Nanobody substitutions against an Acetobacteraceae phage protein

The target is a phage protein from Acetobacteraceae, possibly a single domain of it: MSNIPDSITLDDGRKLTLRELDPGDQLDLIEAAGSAMNSEAAGAWMGYAQMIASVTAIDDVPEQMPITKEEIKKLARKLGNAGVLAVQRTLYPEKQKEPGVADGSLSEEAATAKN

Starting nanobody, numbered sequentially along the chain: DVQLVESGGGLVQPGGSLRLSCAASGDISRIVNMGWYRQAPGKQRELVATIFSDGLTYYADSVKGRFTISRDNAKNTVYLQMNSLRPEDTAVYYCNAVSPGRDVFFVSYWGQGTLVTVSS

Co-folded model of the target and the binder:
């Protein structure tokens, strides 16, 4: 089951429409990567491309599925850092833990943050 | 952060088989893909196989039909079954996991590597 919202609104007022990629979309992105799939950057490139391709509209103006490196880059530049980061946080939310809770995993950070 | 520990490398004759394992620990909930890469002496590290979070797999042309990547989600472990090994498969094999970073980019985590030597 998908937990991705249909859309998000950025602090700058833009609305991004999102969707989950299906296996066909993933194969299209692999093809778009071409020779990048032969390099040690293949996994990171695919993670980035999947995130960008999840955006289907900006302010309700549709974006076509990017199927080439150039199209992926163009959409990424259109989103900008703010847009890309917002999509990343939505697709891959961090687990929240409260500092100083007695579960042990955060105690040393709290101690080192004080005098 | 993600810690990766590979095992299963060794010396094998041409035509033989090996199975590599990679156990992942740490902040594994955000991993978007895992894979195996290899680096032969004097060459750049290259992709061997990738498995994505939805289970889709991808293989380099040089290993298609001979190698199989698989995942055991209960153990957070990825495997590489290597069959019909050839001398040109000799390399250090590295496990890789990819997660989103703190900025707009993705971060790769690497294991220590396990040596596979294929020779008569």
């Amino acid at each position: 089951m998908s937990n991705i919202p249909d859309s998000i609104t950025l602090d700058d007022g833009r609305k991004l429409t999102l969707r989950e990629l299906d296996p066909g979309d993933q194969l299209d992105l692999i093809e778009a990567a071409g020779s990048a799939m032969n390099s040690e950057a293949a996994g990171a490139w695919m993670g980035y491309a999947q995130m960008i391709a999840s955006v289907t509209a900006i302010d309700d103006v549709p974006e076509q599925m990017p199927i080439t490196k150039e199209e992926i880059k163009k959409l990424a530049r259109k989103l900008g850092n703010a847009g890309v980061l917002a999509v990343q946080r939505t697709l891959y939310p961090e687990k929240q833990k409260e500092p100083g809770v007695a579960d042990g995993s955060l105690s040393e950070e709290a101690a080192t943050a004080k005098n | 952060d993600v810690q990766l520990v590979e095992s299963g490398g060794g010396l094998v004759q041409p035509g033989g088989s090996l199975r590599l394992s990679c156990a992942a620990s740490g902040d594994i909930s955000r991993i978007v893909n895992m894979g195996w890469y290899r680096q032969a002496p004097g060459k750049q590290r290259e992709l061997v196989a990738t498995i994505f979070s939805d289970g889709l797999t991808y293989y380099a042309d040089s290993v298609k039909g001979r190698f199989t990547i698989s995942r055991d989600n209960a153990k957070n472990t990825v495997y590489l079954q290597m069959n019909s090994l050839r001398p040109e498969d000799t390399a250090v094999y590295y496990c890789n996991a990819v997660s989103p970073g703190r900025d707009v980019f993705f971060v790769s985590y690497w294991g220590q590597g396990t040596l596979v030597t294929v020779s008569s």

All structures and binding effects here come from computational models, and none is measured.

Round 1 changes N to L at position 33, in the binder's CDR1, and computed binding drops sharply. N33 sits against target G43 and hydrogen-bonds to its backbone, whereas the leucine variant cannot be placed reliably on the target. Leucine is similar in size but has no polar group, which suggests that this hydrogen bond helps locate the binder. The starting design remains the parent sequence, which is replaced only when a variant improves on it.

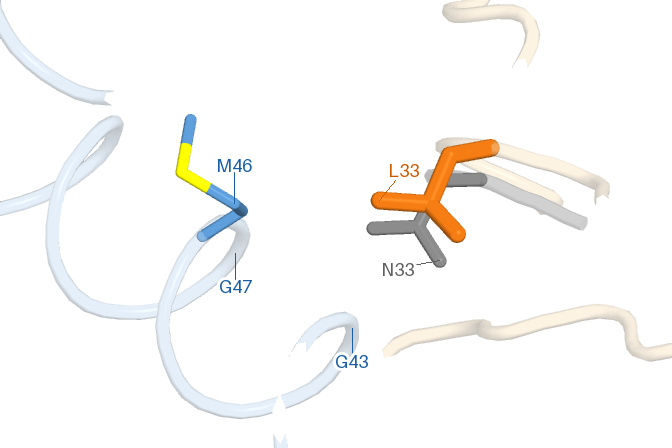
N to L at position 33, with the old side chain gray, the new one orange, and target G43, M46 and G47 blue. Here and below, any dashes link polar atoms that lie close in one sampled model; only those that persist from model to model count as bonds in the text.

Round 2 combines D to N at position 54 in CDR2 with S to D at position 108 in CDR3, giving a poorer predicted binder. D54 hydrogen-bonds to target Q26, while N54 only grazes it. Binder position 108 stays at the edge of target A44. Either the lost bond or the relocated negative charge could be responsible.

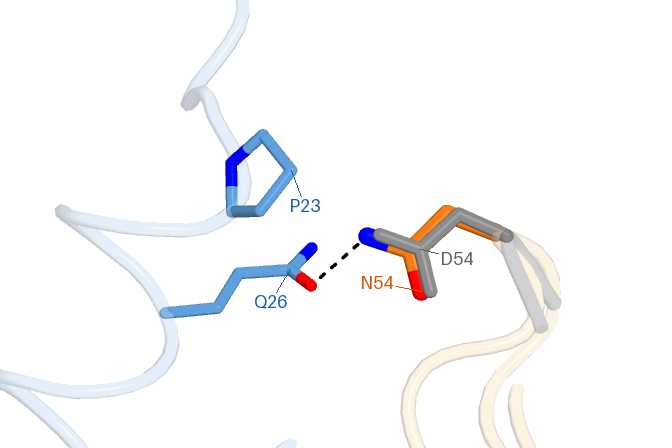
D to N at position 54, near target P23 and Q26.

Round 3, R to F at position 30 in CDR1 and F to M at position 52 in CDR2, is predicted to weaken binding. R30 forms a salt bridge with target E94 and a hydrogen bond to the backbone of target Y92. Phenylalanine lies against target E94 and K95 but can make neither bond. M52 keeps the contacts with target I30 and M46, while binder D54 loses its bond to target Q26 and binder F106 leaves target A44. Losing arginine is a plausible cause, though it is not tested alone.

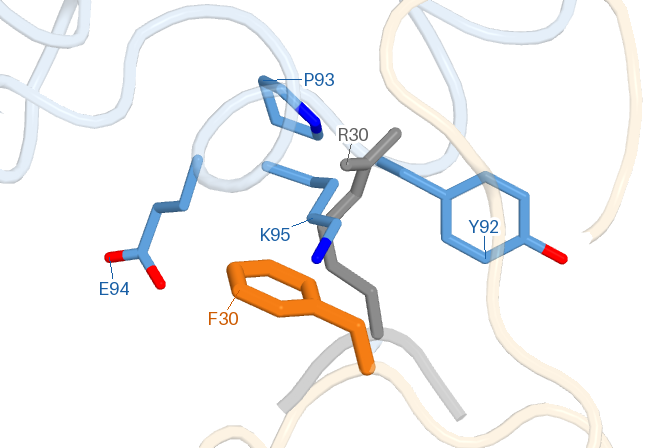
R to F at position 30, beside target Y92, P93, E94 and K95.

Round 4 makes F to G at position 52 and V to Q at position 104 in CDR3. Computed binding goes down. Glycine removes the ring that covered target I30 and M46. V104 fits against N81, V84 and L85 on a target helix, but the longer, polar glutamine merely brushes target Q88. The binder shifts, and its F106 loses target Y92. Both substitutions give up nonpolar packing, so both may contribute.

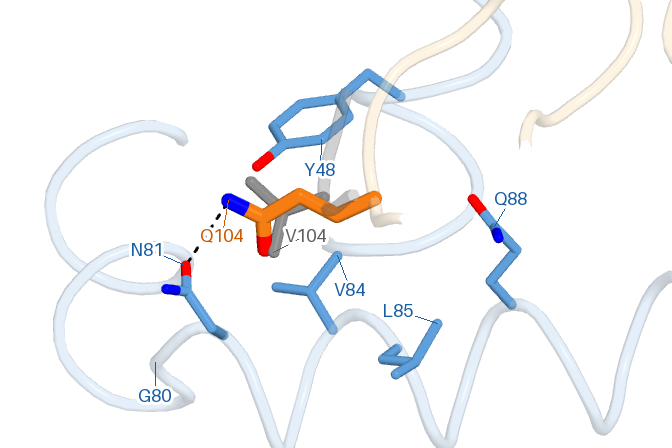
V to Q at position 104, with target N81, V84, L85 and Q88.

Round 5 tries N to D at position 33, and the result is a poorer predicted binder. Aspartate only skims target G43 and M46, and binder positions 33 and 37 both lose their hydrogen bonds to the target G43 backbone. Aspartate keeps asparagine's shape but, like leucine, has no side-chain hydrogen-bond donor. The two substitutions together suggest that the amide's donor is what this site needs.

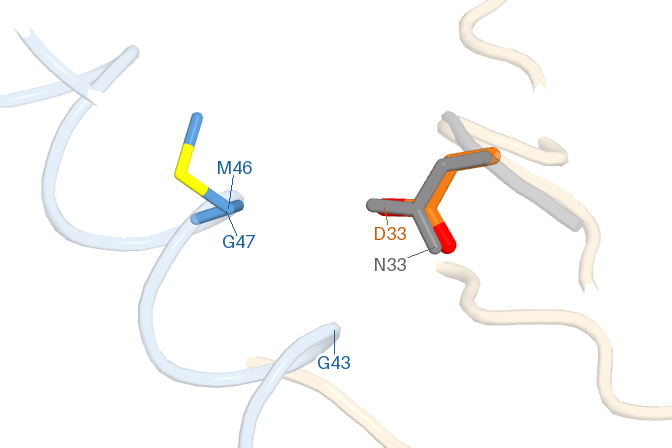
N to D at position 33, facing target G43, M46 and G47.

In round 6, Y to H at position 58 in CDR2 and G to W at position 101 in CDR3 lower computed binding. Histidine still meets target I30 and M37, and tryptophan, despite its bulk, stays as marginal to target Q88 as glycine was. The binder's placement changes, but the contacts do not explain the decline.

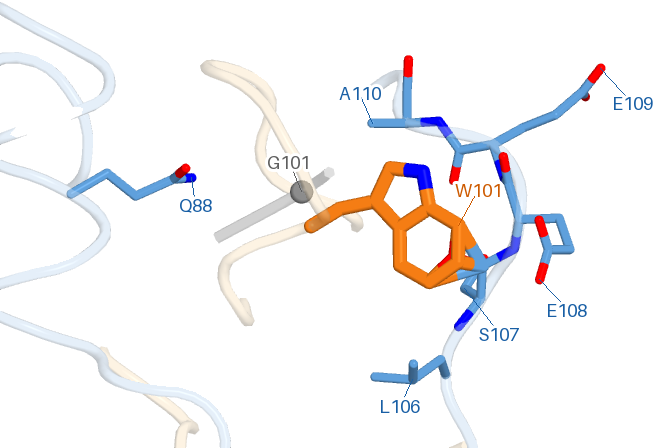
G to W at position 101, with target Q88 and target residues L106 to A110.

Round 7 pairs Y to E at position 58 with P to V at position 100 in CDR3, and is predicted to weaken binding greatly. In the parent sequence, Y58 rests on target I30 and M37, and P100 on target Q88 and Y92. The variant has no dependable modelled arrangement. A charge facing nonpolar side chains could be costly, as could a loop freed from proline's constraint.

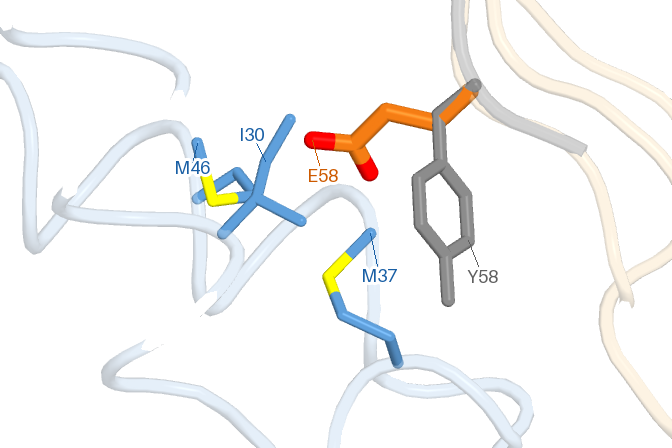
Y to E at position 58, with the variant laid onto the earlier design's pose near target I30, M37 and M46.

Round 8 pairs S to K at position 53 with Y to I at position 58, both in CDR2, and computed binding goes up. Neither serine nor lysine holds a consistent target contact. I58 keeps target I30 and M37 and adds M46 as the binder resettles. A branched hydrocarbon seems well suited to this greasy patch, although a contribution from lysine cannot be excluded. Both substitutions enter the parent sequence.

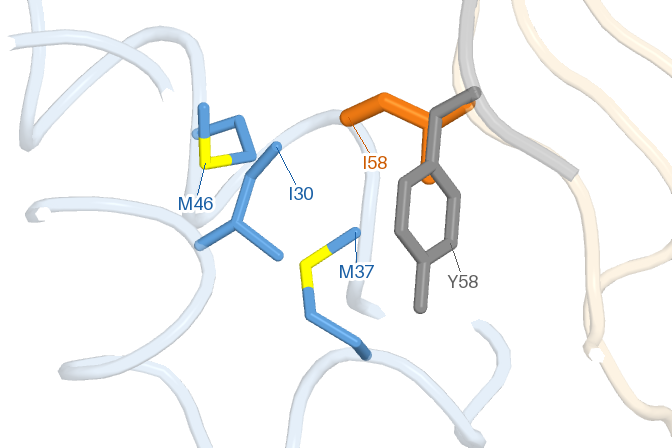
Y to I at position 58, with the old binder laid onto the new pose beside target I30, M37 and M46.

Round 9 introduces F to T at position 52 and D to E at position 103 in CDR3, making a much poorer predicted binder. In the new parent sequence, F52 lies against target M46 and Q50, and the D103 backbone hydrogen-bonds to target Q88. No trustworthy complex emerges for the variant. Threonine may be too small to replace the ring, but the effect of the longer acid cannot be separated out.

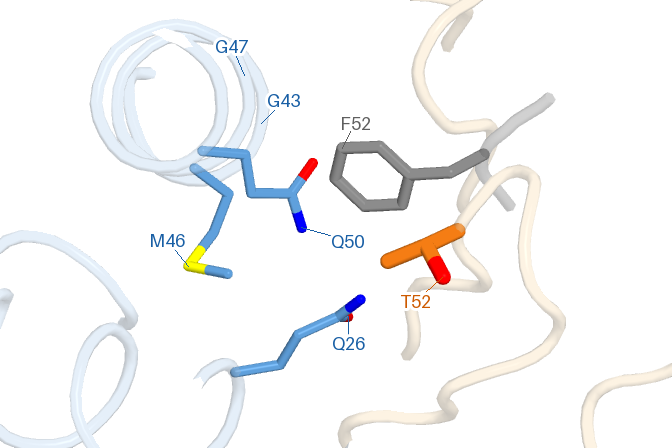
F to T at position 52, near target Q26, M46 and Q50.

With L to S at position 56 in CDR2 and V to N at position 104, round 10 sends computed binding far down. L56 had contacted target Q26, and V104 the target's N81, V84 and L85. The variant's placement is too uncertain to read contacts from. Both substitutions trade a hydrophobic side chain for a polar one, which probably costs packing.

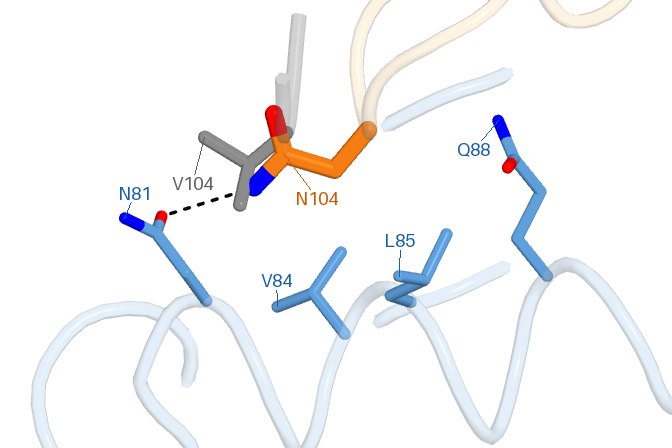
V to N at position 104, beside target N81, V84, L85 and Q88.

Round 11 changes only F to L at position 106 in CDR3, and is predicted to strengthen binding. Leucine keeps target A44, G47, Y48 and M51 while giving up Y92. The binder moves: its R45 gains packing with target E40, its L47 makes a backbone-to-backbone hydrogen bond with target N38, and its F105 reaches target Y48. In exchange, binder D103 loses its bond to target Q88, and binder V104 leaves target V84 and L85. The smaller side chain may let the binder seat better against this shallow alanine and glycine surface. L106 is carried forward.

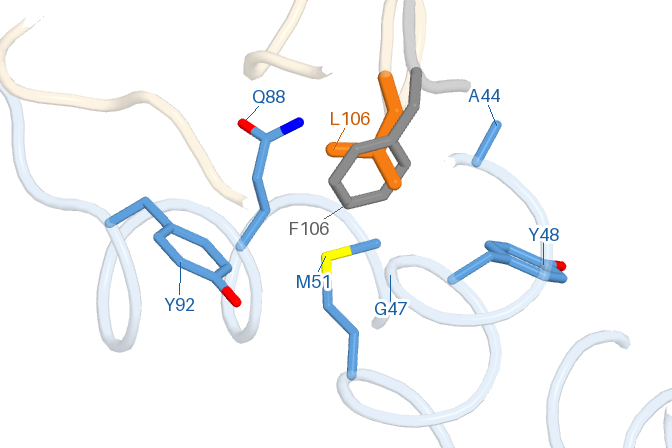
F to L at position 106, among target A44, G47, Y48, M51 and Y92.

Round 12 makes I to T at position 28 in CDR1 and L to F at position 106. Computed binding falls. Position 28 has no lasting target contact in either form. F106 regains target Y92, and binder D103 and V104 recover their earlier contacts, but binder L47 loses target M37 and N38, and binder F105 loses target Y48. This largely reverses round 11 and fits a preference for leucine, though threonine could act indirectly.

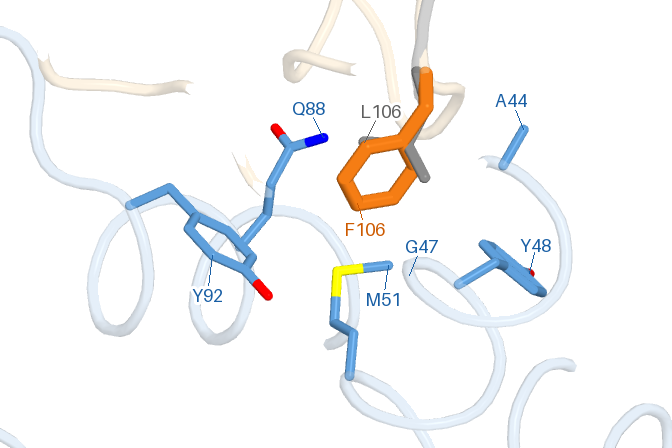
L to F at position 106, with the old binder laid onto the new pose near target A44, G47, Y48, M51 and Y92.

Round 13 combines D to N at position 54 with S to Q at position 108, giving a better predicted binder. D54 by now only grazes target Q26, and N54 is similarly peripheral to target Q50. Where serine hardly reached target A44, Q108 lies against it and hydrogen-bonds to the target E40 backbone. As the binder repositions, its Y37 also bonds to that backbone, and its K53 bonds to the target L91 backbone and meets target Y92. Binder N33 loses packing with target G43, binder R45 a backbone bond with target E40, and binder L47 its contact with target M37.

Glutamine's reach is an attractive explanation, since N54 accompanied a decline when paired with D108 in round 2. That round had a different parent sequence, however, so the credit remains unassigned. Both substitutions are kept.

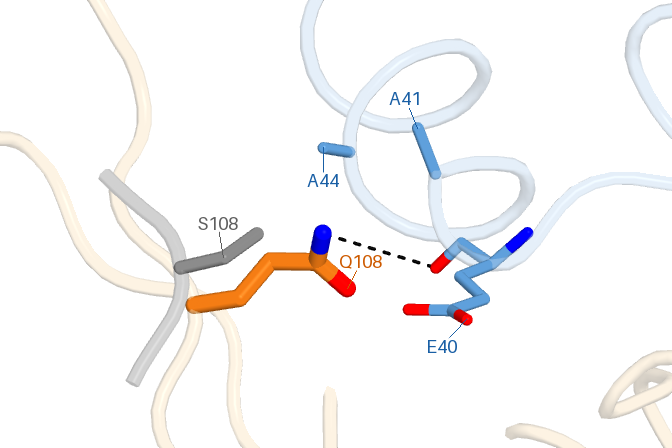
S to Q at position 108, beside target E40, A41 and A44.

Round 14 tries V to P at position 104, and computed binding drops steeply. Proline retains target N81, V84 and L85 but loses valine's backbone hydrogen bond to target Q88. Binder Y37 and K53 lose their bonds to target E40 and L91, and binder L56 leaves target L21. Added packing at target G43 and M51 does not compensate. Proline's restricted backbone may alter CDR3 enough to disturb distant contacts.

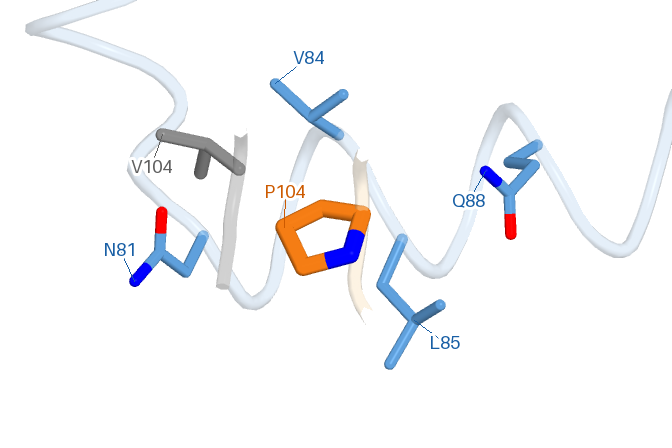
V to P at position 104, against target N81, V84, L85 and Q88.

Round 15 joins R to S at position 102 in CDR3 with V to P at position 104, and is predicted to weaken binding. Neither residue at position 102 engages the target consistently. Here P104 keeps both the packing and the backbone bond to target Q88, so losing that bond cannot be the whole explanation for proline. Binder D103 loses its own bond to Q88, and binder Y37 again loses its bond to target E40, despite new packing at target G43 and L85.

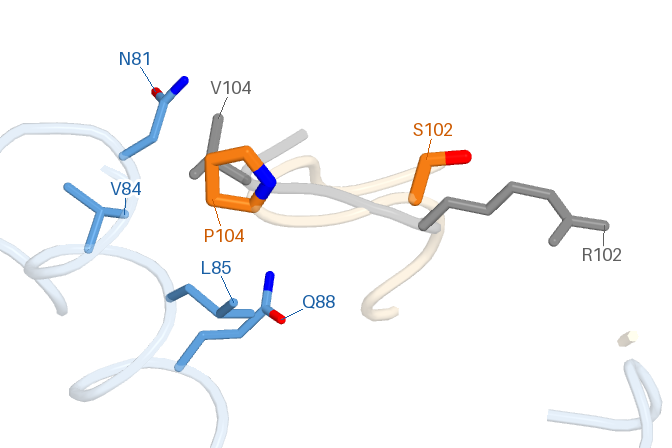
V to P at position 104 and R to S at position 102, with target N81, V84, L85 and Q88.

Round 16, I to L at position 31 in CDR1 and D to S at position 103, leaves computed binding about the same. Either side chain at position 31 just skims target Y92. S103 preserves the hydrogen bond to target Q88, presumably because it comes from the binder's backbone and needs no acidic side chain. Neither substitution is kept.

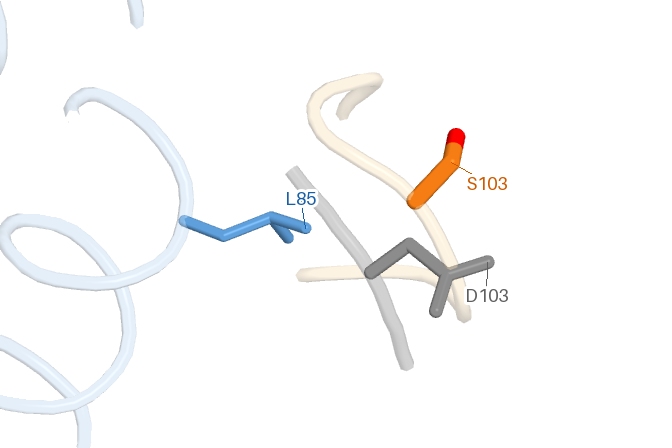
D to S at position 103, near target L85.

Round 17 substitutes V to P at both positions 104 and 107 in CDR3, yielding a far poorer predicted binder. Position 107 has no stable target contact before or after. P104 keeps its packing but loses the backbone bond to target Q88. The binder shifts, gaining contacts at target G43 and M51, while its R30, Y37 and K53 lose bonds to the backbones of target Y92, E40 and L91, respectively. Every P104 variant loses the Y37 bond, which suggests a problem with overall seating.

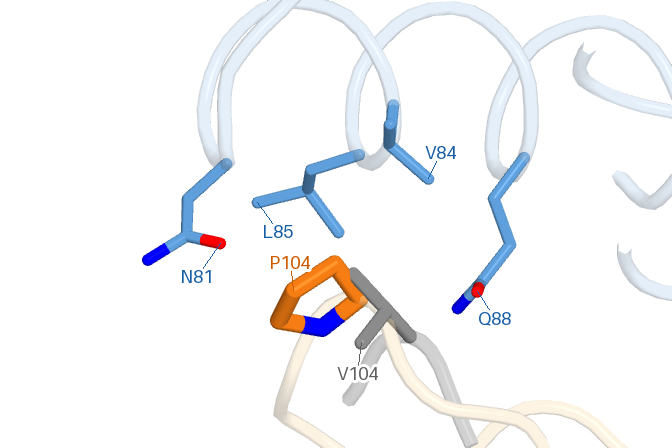
V to P at position 104, facing target N81, V84, L85 and Q88.

Round 18 tests I to L at position 31 alone, and predicted binding is essentially unchanged. Both isomers make only glancing contact with target Y92. Together with round 16, this suggests that L31 and S103 are each roughly neutral. The parent sequence stays as it is.

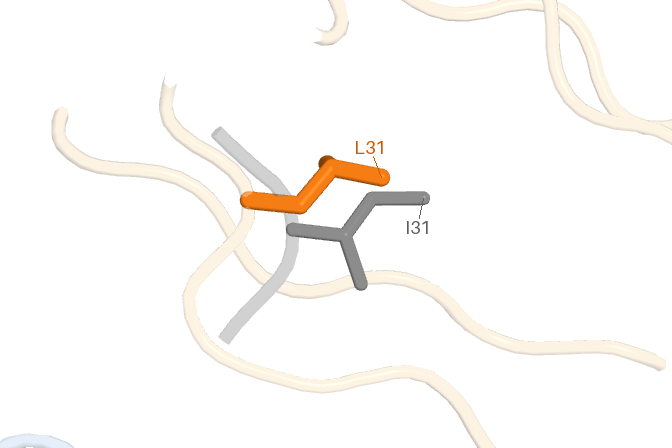
I to L at position 31, with no target residue close enough to draw.

Round 19 makes V to T at position 104 and L to Y at position 106, and is predicted to weaken binding substantially. T104 gives up target N81, V84, L85 and Q88 and only brushes Y48. Y106 contacts target Y48 and forms a backbone hydrogen bond with it, but loses target A44 and G47. The displaced binder gains packing at target G43 and Y48 while losing bonds to target E40 and L91 and contact with L21. A hydroxyl at the valine site and a bulky ring at the leucine site could each be unfavorable.

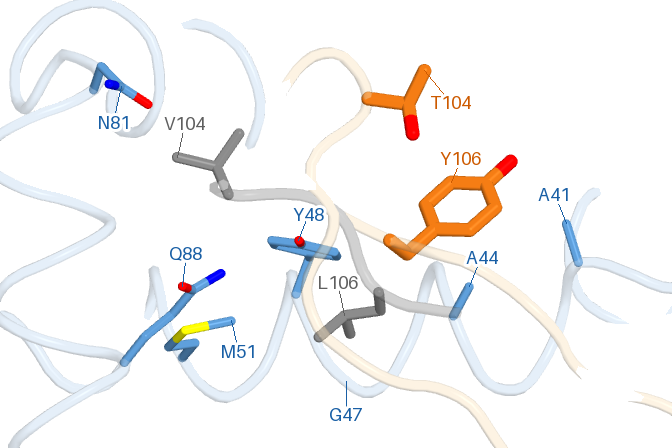
L to Y at position 106 and V to T at position 104, with target A44, G47, Y48, N81 and Q88.

The best design is the parent sequence from round 13, a far better predicted binder than the start, with a confidently modelled interface. It carries S to K at position 53, D to N at position 54, Y to I at position 58, F to L at position 106 and S to Q at position 108.

Final nanobody: DVQLVESGGGLVQPGGSLRLSCAASGDISRIVNMGWYRQAPGKQRELVATIFKNGLTIYADSVKGRFTISRDNAKNTVYLQMNSLRPEDTAVYYCNAVSPGRDVFLVQYWGQGTLVTVSS

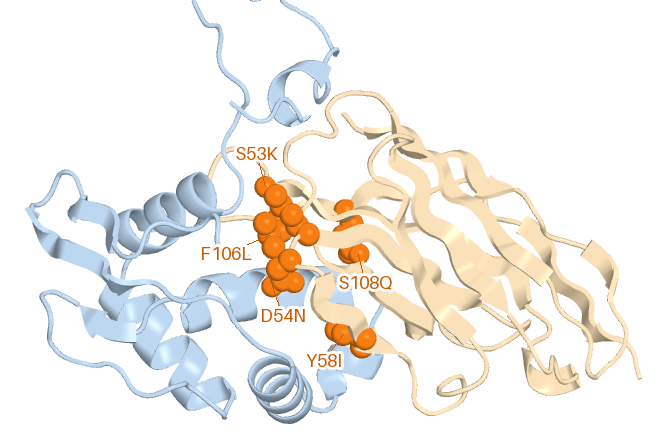
The whole final complex, with the target pale blue, the binder pale orange and the side chains that differ from the start as orange spheres.

Against this target, the predictions favor compact hydrophobic side chains on the helical surfaces: binder I58 on target I30, M37 and M46, binder L106 on target A44, G47 and Y48, and binder V104 on target N81, V84 and L85. They also favor keeping bulk at binder F52, beside target M46 and Q50, and at binder L56, beside target L21 to P23 and Q26, though that evidence comes from paired substitutions.

Around this packing, the favored design offers hydrogen-bond donors to the target's backbone. Binder N33 reaches target G43, framework Y37 reaches target E40 and G43, binder Q108 reaches target E40, and binder K53 reaches target L91. Binder R30 bonds to target Y92 and pairs its charge with target E94, while framework R45 and W110 lie against target E40.

Binder positions 31 and 103 appear to tolerate leucine and serine, respectively. The predictions disfavor losing the amide at position 33, proline at position 104, and variants with polar residues at 104, aromatic rings at 106, or small or charged replacements for the hydrophobic residues of CDR2.